# Shaping an antibody Fv against a TerB family protein

The target is a TerB family tellurite resistance protein from Parabacteroides, or possibly one domain of it.

Target sequence: MLKRDFILVQIEELTKVVLQIIMNRNTNAARHTPELIQTVYSSLKLDRPTLMTVQPEELIRQLDSDDNGGIPRLEIAVKTLIEESYLYPDEEQAMLQKAKTLLEYIQTHDNTFSLERVNMLDELERRIL

The binder is an antibody Fv, made of heavy and light variable domains.

Starting design: VH: QVQLQESGPGLVKPSETLSLTCTVSGFSISKRWWHWVRQAPGKGLEWLGVIHDSGKKYYNTPFTSRLTISVDTSKNQFSLKLSSVTAADTAVYYCARLGVLSATHWGQGTLVTVSS VL: EIVLTQSPDFQSVTPKEKVTITCRASQSVVLNLHWYQQKPDQSPKLLIKHALELVSGIPSRFSGSGSGTDFTLTINSLEAEDAATYYCQQSFFNPPTFGQGTKLEIK

Modelled complex:
């Protein structure tokens, strides 16, 4: 298996978990959201305190795993942080602002266009006070 | 409610520049991403590019030498210029806000014909 | 660039029947695959986002499934108003690309 194939499998599996979190919101299944969030963070060898405090460049290096997967993994972590913000109203704005900072760093330092990243930034603009 | 409306000449001569403007009403154009998409008669949809009011923009690769997208926040408008057009550029042109995580809004589309 | 191939190109269908449209991506686009409906002389309308998520206000007879390279749009119990052309679109790779379209007509 090429390293690129391995990262795509991981990204696909974690994207499914994040989509499940999103689809569960506002349903009875939302009671499982904390466990699903932890599944994503654990799979990335990450935690929310690290995600909230570490600078974007260092996060990308920590997530890279020598397969150039740092940016796509960080984007998964940011999607997870955005969904987690619904669980913590008192911390929501700080979490959304960190998510925006991380995505803006990627946008500035990645020469490729990502429609998904653009759409996340657009949604963050609506939610940040 | 958000509305997008394309405007510009419906007929353009070969080798000239196609120029369109999208007027946004009911919503501020600032701090958002705005797209151009086209559809040749009887054909599918083709993404052309996107712009943010900061001036950040991305173009689909085949168009990088001919396409200019611009924004005028004072008029709540963004624009498209496509130079050196040929018959292959005949299409319905749509302006759009393509947000899969947010509401999606499309203009009505305007047919631009490239003909001698 | 990522090619999306839809099947069928055209289908004539009877009201109340179940209709299935497929979209195959030339490489995995994970779940970043979206479905649009376009009626004649109208702009496209988003139906399903991220392969699976029904857009608010879209009738529940529409659903999406699949991941990776193979995706399906399903219409349970077709209505006459569903006669339209349907497009898939991927947003995982640059540039975003659309399928060639599937035209549904009512018998």
């Amino acid at each position: 298996m090429l390293k690129r194939d391995f990262i795509l499998v991981q990204i696909e599996e974690l994207t499914k978990v994040v989509l499940q979190i999103i689809m569960n919101r506002n349903t009875n299944a939302a009671r499982h959201t904390p466990e699903l969030i932890q599944t994503v963070y654990s799979s990335l060898k990450l935690d929310r305190p690290t995600l909230m405090t570490v600078q974007p460049e260092e996060l990308i290096r920590q997530l890279d795993s020598d397969d150039n997967g740092g940016i796509p993994r960080l984007e998964i972590a940011v999607k997870t942080l955005i969904e987690e913000s619904y669980l913590y109203p008192d911390e929501e704005q700080a979490m959304l602002q960190k998510a925006k900072t991380l995505l803006e760093y990627i946008q500035t330092h990645d020469n490729t266009f990502s429609l998904e990243r653009v759409n996340m930034l657009d949604e963050l603009e609506r939610r940040i006070l | 409610q958000v509305q997008l409306q394309e405007s510009g000449p419906g007929l353009v001569k070969p080798s000239e520049t196609l120029s369109l403007t999208c007027t946004v009403s009911g919503f501020s154009i600032s701090k958002r991403w705005w797209h151009w998409v086209r559809q040749a008669p009887g054909k599918g949809l083709e993404w052309l590019g996107v712009i943010h009011d900061s001036g950040k923009k991305y173009y689909n690769t085949p168009f990088t030498s001919r396409l200019t997208i611009s924004v005028d926040t004072s008029k709540n408008q963004f624009s498209l210029k496509l130079s050196s057009v040929t018959a292959a550029d005949t299409a319905v042109y749509y302006c759009a806000r393509l947000g899969v995580l947010s509401a999606t809004h499309w203009g009505q589309g305007t047919l631009v014909t490239v003909s001698s | 660039e990522i090619v999306l191939t839809q099947s069928p190109d055209f289908q004539s269908v009877t009201p109340k029947e179940k209709v299935t449209i497929t979209c195959r991506a030339s490489q995995s686009v994970v779940l970043n695959l979206h479905w649009y409906q376009q009626k004649p002389d109208q702009s496209p309308k988003l139906l399903i986002k991220h392969a699976l998520e029904l857009v608010s206000g879209i009738p529940s007879r529409f659903s999406g499934s699949g991941s990776g390279t193979d995706f399906t749009l399903t219409i349970n119990s077709l209505e006459a108003e569903d006669a339209a052309t349907y497009y898939c679109q991927q947003s995982f790779f640059n540039p975003p690309t659309f399928g060639q379209g599937t035209k549904l007509e009512i018998k």

The site is mostly helical. One stretch presents E12, T15, K16, L19 and M23, while another runs from the loop residue F113 through L115 and E116 to D122 and its neighbours. Target residues have no prefix, whereas binder residues carry H: for the heavy chain or L: for the light, numbered sequentially along each chain.

Each step mutates the running best, and its mutations are kept only if they improve on it. Every structure and every effect on binding described here comes from computation, not experiment.

## The heavy chain's third loop

Step 1 makes H:L98->F in CDR-H3, where the leucine only grazes L115 and N119. Bearing this substitution, the binder is predicted to bind less strongly. The variant has no reliable modelled pose, so contacts cannot explain the loss, though a rigid ring may fit poorly here.

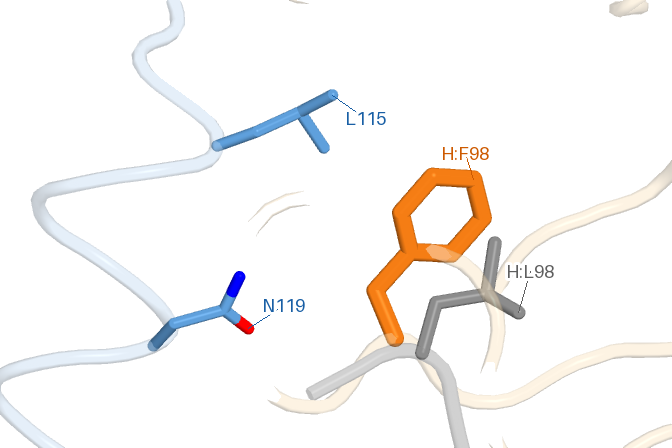
H:L98->F beside L115 and N119, with the old side chain gray, the new one orange and target residues blue. Here and below, any dashes link polar atoms that lie close in one sampled model; the text counts only contacts that most of the models share.

Step 2 replaces the same lightly engaged leucine by H:L98->R. With arginine, predicted binding comes out far stronger, and the variant becomes the running best. H:R98 forms salt bridges with D122 and E123. Reaching two acids with one long, positive side chain probably outweighs the nearby like charge of R126.

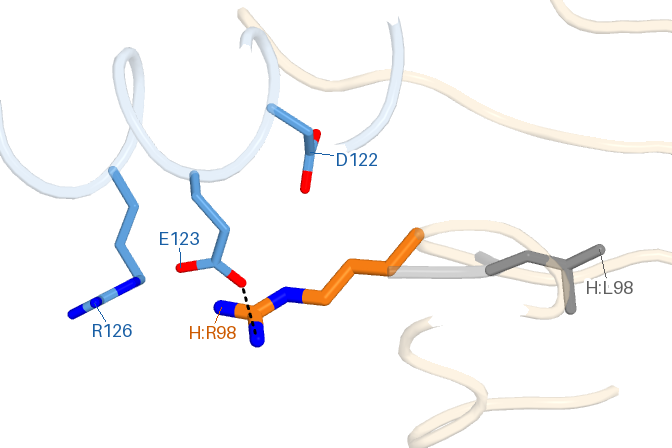
H:L98->R with D122, E123 and R126, the old binder overlaid on the new pose.

## Heavy and light chains around F113 and L115

Step 3 pairs H:L101->Q with L:N94->V. The CDR-H3 leucine rests against L115, E116 and N119, while the CDR-L3 asparagine touches F113 and hydrogen bonds to its backbone. Following these mutations, the binder is expected to bind far more weakly. The glutamine finds no lasting contact, and the valine stays against F113 without the hydrogen bond. Either loss could contribute.

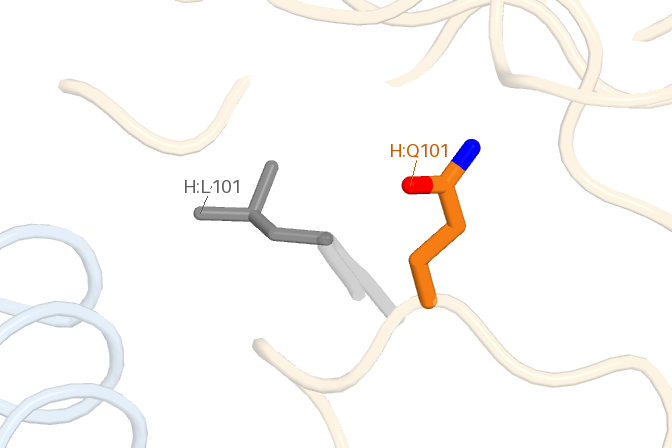
H:L101->Q, the old binder overlaid on the new pose, with no target residue near enough to draw.

Step 4 introduces H:V50->D and L:P96->E. The CDR-H2 valine brushes F113 and V118, and the CDR-L3 proline lies against L115. Bearing both substitutions, the binder is predicted to bind far less strongly. No dependable pose emerges, but burying two carboxylates beside these hydrophobic residues would plausibly be costly.

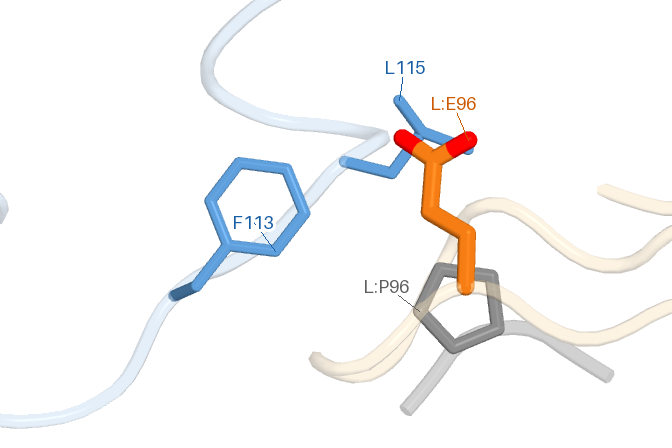
L:P96->E with F113 and L115, the variant overlaid on the earlier pose.

## The light chain's loops

Step 5 makes L:L52->I in CDR-L2, where leucine contacts L19. With isoleucine, computed binding comes out weaker than for the running best. The side chain now meets M23 instead, and across the interface H:Y58 loses Q107 and H:W33 loses its packing against D122. Branching nearer the backbone may shift how the whole Fv sits.

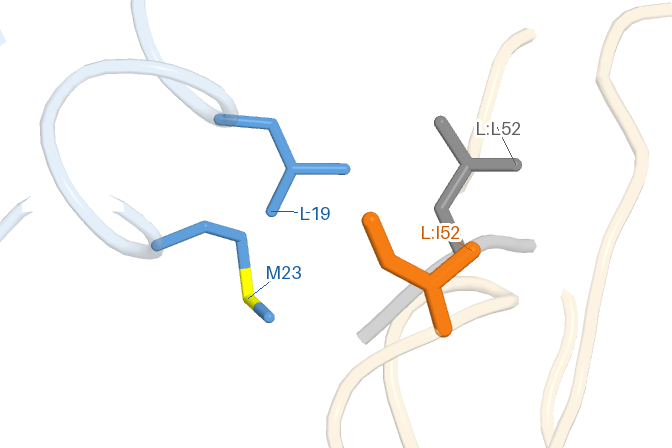
L:L52->I beside L19 and M23.

Step 6 combines L:V30->Q, at a CDR-L1 valine lying against E12 and T15, with L:P96->Y, at the proline touching L115. Following these changes, the binder is modelled as binding far more weakly. The glutamine merely skims L8 and I11. The tyrosine contacts F113 and L115 and hydrogen bonds to the L115 backbone, but L:N94 loses its bond to F113. The added contacts apparently fail to repay what the pair disturbs.

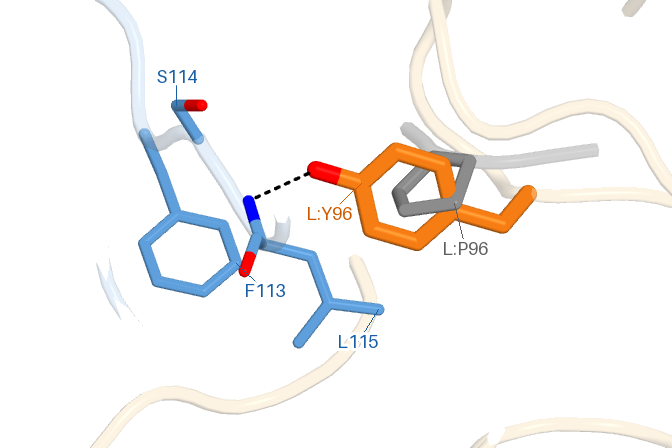
L:P96->Y beside F113, S114 and L115.

## The heavy chain along V118 to D122

Step 7 makes H:W33->H and H:L101->N. The CDR-H1 tryptophan covers V118 and D122, with a hydrogen bond from its backbone to D122, and the leucine contacts L115, E116 and N119. Bearing these substitutions, the binder is expected to bind far less strongly. Its pose is too uncertain to assign contacts. Both replacements offer less nonpolar surface, a likely cost that cannot be divided between them.

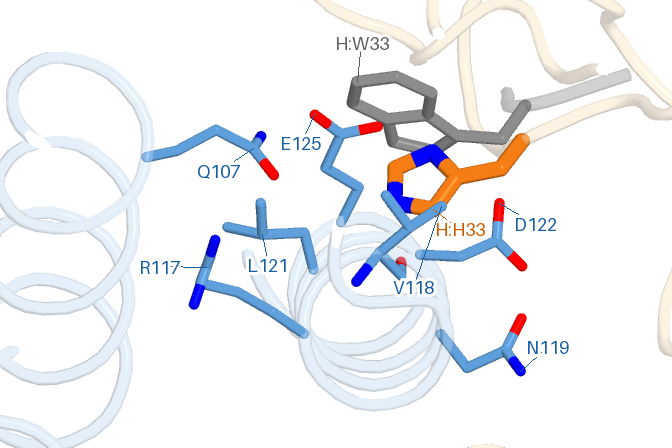
H:W33->H, overlaid on the earlier pose, among target residues including Q107, V118, L121 and D122.

## The helix from E12 to M23

Step 8 makes L:L31->F in CDR-L1, where leucine touches T15 and K16. With phenylalanine, predicted binding comes out stronger, and the mutation joins H:R98 in the running best. The ring spans E12, T15, K16 and L19, although L:L52 gives up L19. A broad, flat side chain seems to suit these successive helical turns, where even charged residues offer carbon chains for packing.

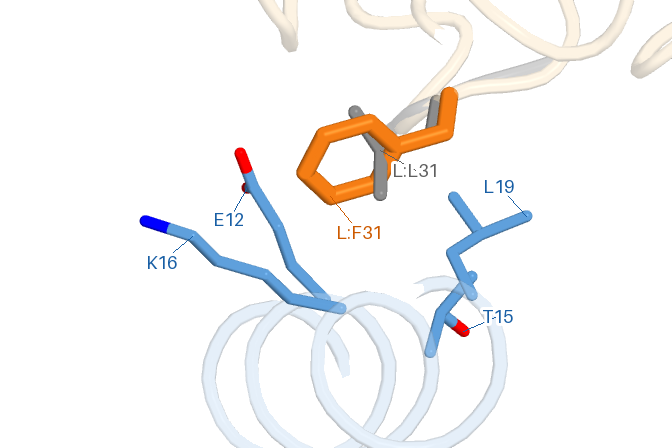
L:L31->F beside E12, T15, K16 and L19.

Step 9 couples L:V30->K with L:L52->I. The valine contacts E12 and T15, and the leucine now rests on M23. Following both mutations, the binder is predicted to bind far more weakly. The isoleucine reaches L19 and M23, but the lysine holds no stable contact and L:F31 loses E12. A nearby acid thus does not guarantee a salt bridge. Lost valine packing may matter, though isoleucine was also unfavourable alone in step 5.

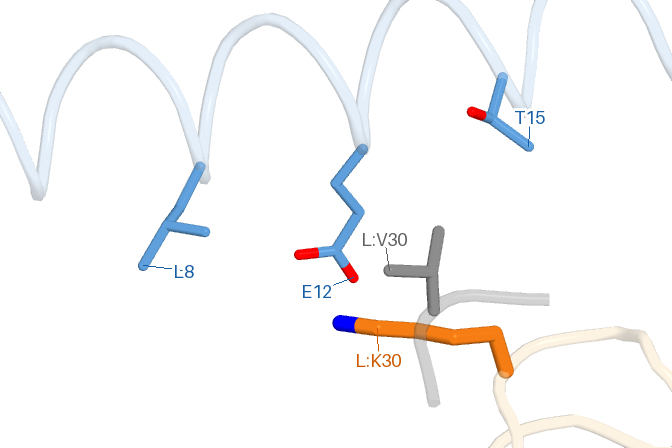
L:V30->K beside L8, E12 and T15.

## The acids E116 and D122

Step 10 makes H:Y58->L and L:S91->D. The CDR-H2 tyrosine lies against F113, while the CDR-L3 serine touches L115 and E116 and hydrogen bonds to the latter. With this pair, computed binding comes out weaker than for the running best. The leucine retains F113 and the aspartate retains L115, but its negative charge sits close to E116. Repulsion is a reasonable explanation, with the lost aromatic ring a possible contributor.

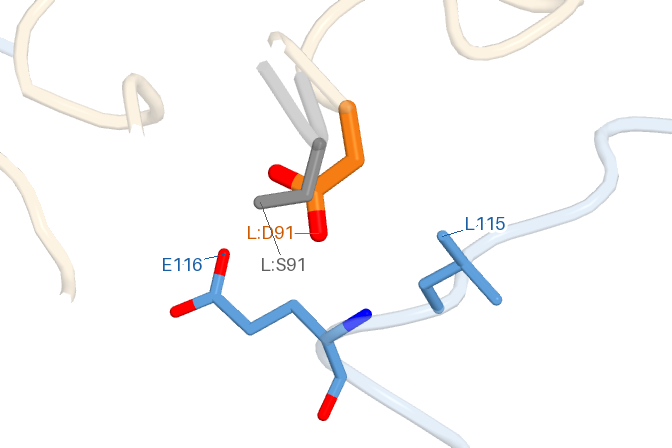
L:S91->D beside L115 and E116.

Step 11 joins H:R97->W to L:F31->I. The CDR-H3 arginine forms a salt bridge with D122, and the phenylalanine covers E12, T15, K16 and L19. Following these mutations, the binder is expected to bind far more weakly. The tryptophan scarcely reaches D122, neighbouring H:R98 also loses its bridge to that acid, and the isoleucine keeps only T15 and L19. The penalty probably reflects some mix of lost charge pairing and thinner packing.

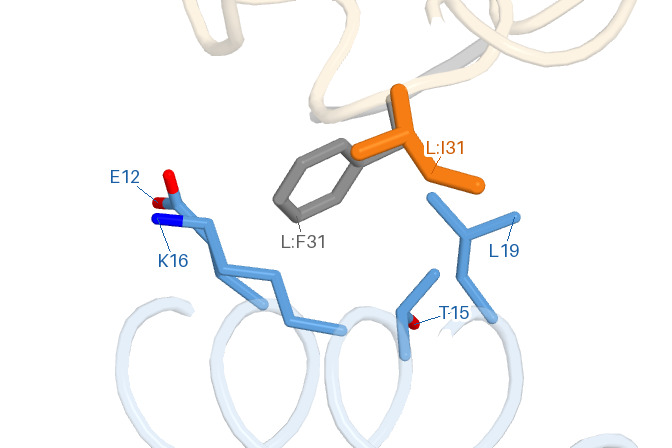
L:F31->I beside E12, T15, K16 and L19.

## M23 and the F113 backbone

Step 12 makes L:L52->F and L:N94->E, replacing the leucine on M23 and the asparagine that touches F113 and bonds to its backbone. Bearing these substitutions, the binder is predicted to bind far less strongly. Without a trustworthy pose, the cause remains open between added bulk at one position and added charge at the other.

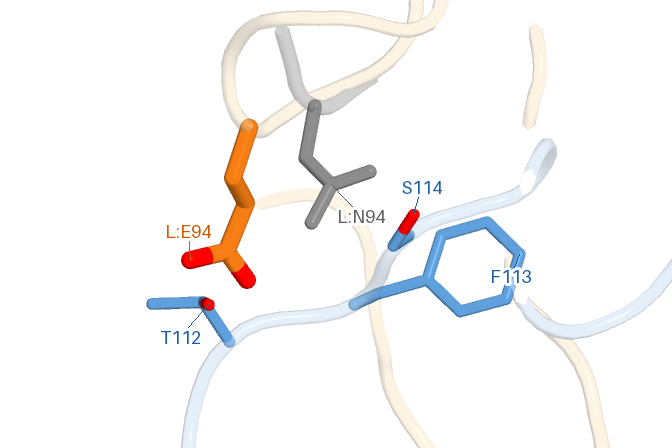
L:N94->E beside T112, F113 and S114.

Step 13 makes L:E53->M, at a CDR-L2 glutamate touching M23, and L:N94->G, at the same asparagine bonded to F113. With both, modelled binding comes out stronger, and both enter the running best. The methionine lies against I22 and M23, while the glycine makes a backbone-to-backbone hydrogen bond with F113. Methionine plausibly matches that nonpolar patch better, and glycine may let the backbones approach, but neither is tested alone.

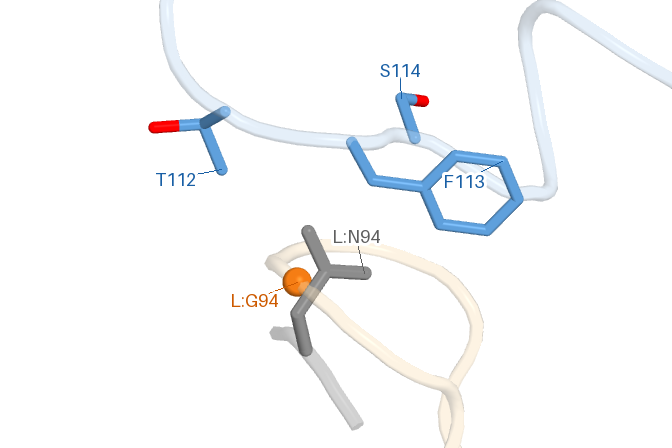
L:N94->G beside T112, F113 and S114.

## Partners along E116 to E123

Step 14 combines H:R98->L with L:H50->Y. The arginine bridges D122 and E123, and the CDR-L2 histidine contacts L19 and E116, hydrogen bonding to the latter. Following these mutations, the binder is predicted to bind more strongly and becomes the running best.

The restored leucine only grazes N119, and the tyrosine keeps the histidine's contacts. Elsewhere, H:W33 gains L121, H:L101 gains M120 and H:S102 hydrogen bonds to D122. The larger ring or these adjustments may offset the lost salt bridges. Since arginine far outperformed leucine in step 2, this paired result does not show that leucine itself is preferable.

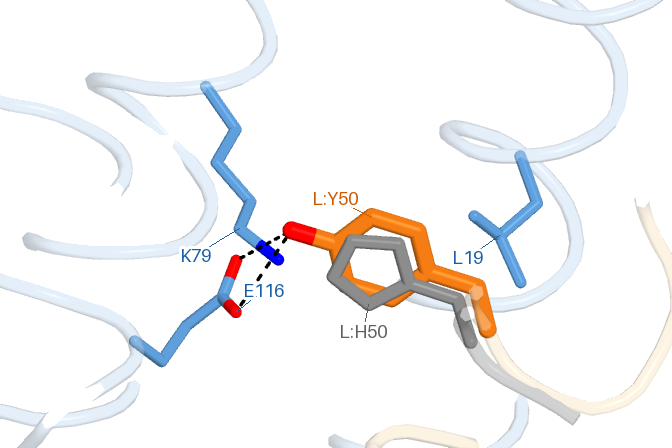
L:H50->Y beside L19, K79 and E116.

Step 15 makes H:R97->Q at the arginine bridging D122. Bearing this substitution, the binder is predicted to bind with about unchanged strength, so the running best keeps arginine. The glutamine has no persistent contact, but H:R32 settles against D122 and E125, and the H:L98 backbone bonds to N119. These gains may balance the missing bridge and the contacts lost by H:W33 and H:H52.

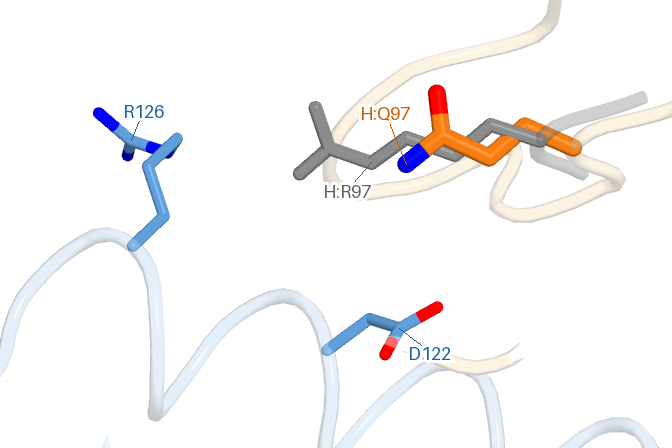
H:R97->Q beside D122 and R126.

## The whole interface

The overall best is the design from step 14, predicted to bind far more strongly than the start and modelled with a confident interface. It carries L:L31->F, L:H50->Y, L:E53->M and L:N94->G, with the heavy chain back at its starting sequence.

Final design: VH: QVQLQESGPGLVKPSETLSLTCTVSGFSISKRWWHWVRQAPGKGLEWLGVIHDSGKKYYNTPFTSRLTISVDTSKNQFSLKLSSVTAADTAVYYCARLGVLSATHWGQGTLVTVSS VL: EIVLTQSPDFQSVTPKEKVTITCRASQSVVFNLHWYQQKPDQSPKLLIKYALMLVSGIPSRFSGSGSGTDFTLTINSLEAEDAATYYCQQSFFGPPTFGQGTKLEIK

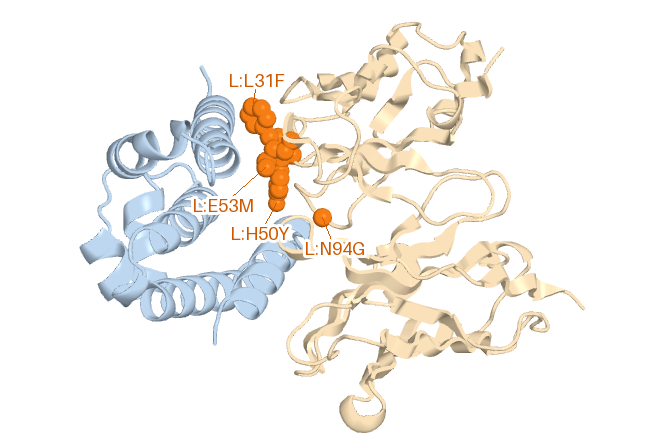
The final complex, with the target pale blue, the binder pale orange and side chains that differ from the start as orange spheres.

Along the target's I11 to M23 helix, the predictions favor nonpolar packing: compact L:V30, aromatic L:F31, and leucine over isoleucine at L:52. They also favor designs with L:M53 against I22 and M23 and with L:Y50 touching L19 while hydrogen bonding to E116, although each is supported only as part of a pair.

Around F113 and L115, they favor a hydrophobic lining of H:W47, H:V50, H:Y58 and L:P96, a small neutral residue at L:91, and glycine or asparagine at L:94 to bond with the F113 backbone. From V118 to E123, they favor the nonpolar bulk of H:W33 and H:L101, together with positive or hydrogen-bonding partners for D122. Arginine can serve at H:97 or H:98, but neither appears indispensable.

The changes to avoid, judging mostly from paired mutations, are acids near F113, L115 or E116, long polar side chains at L:30, and more polar replacements for H:W33 or H:L101. Phenylalanine at H:98 is disfavored even on its own.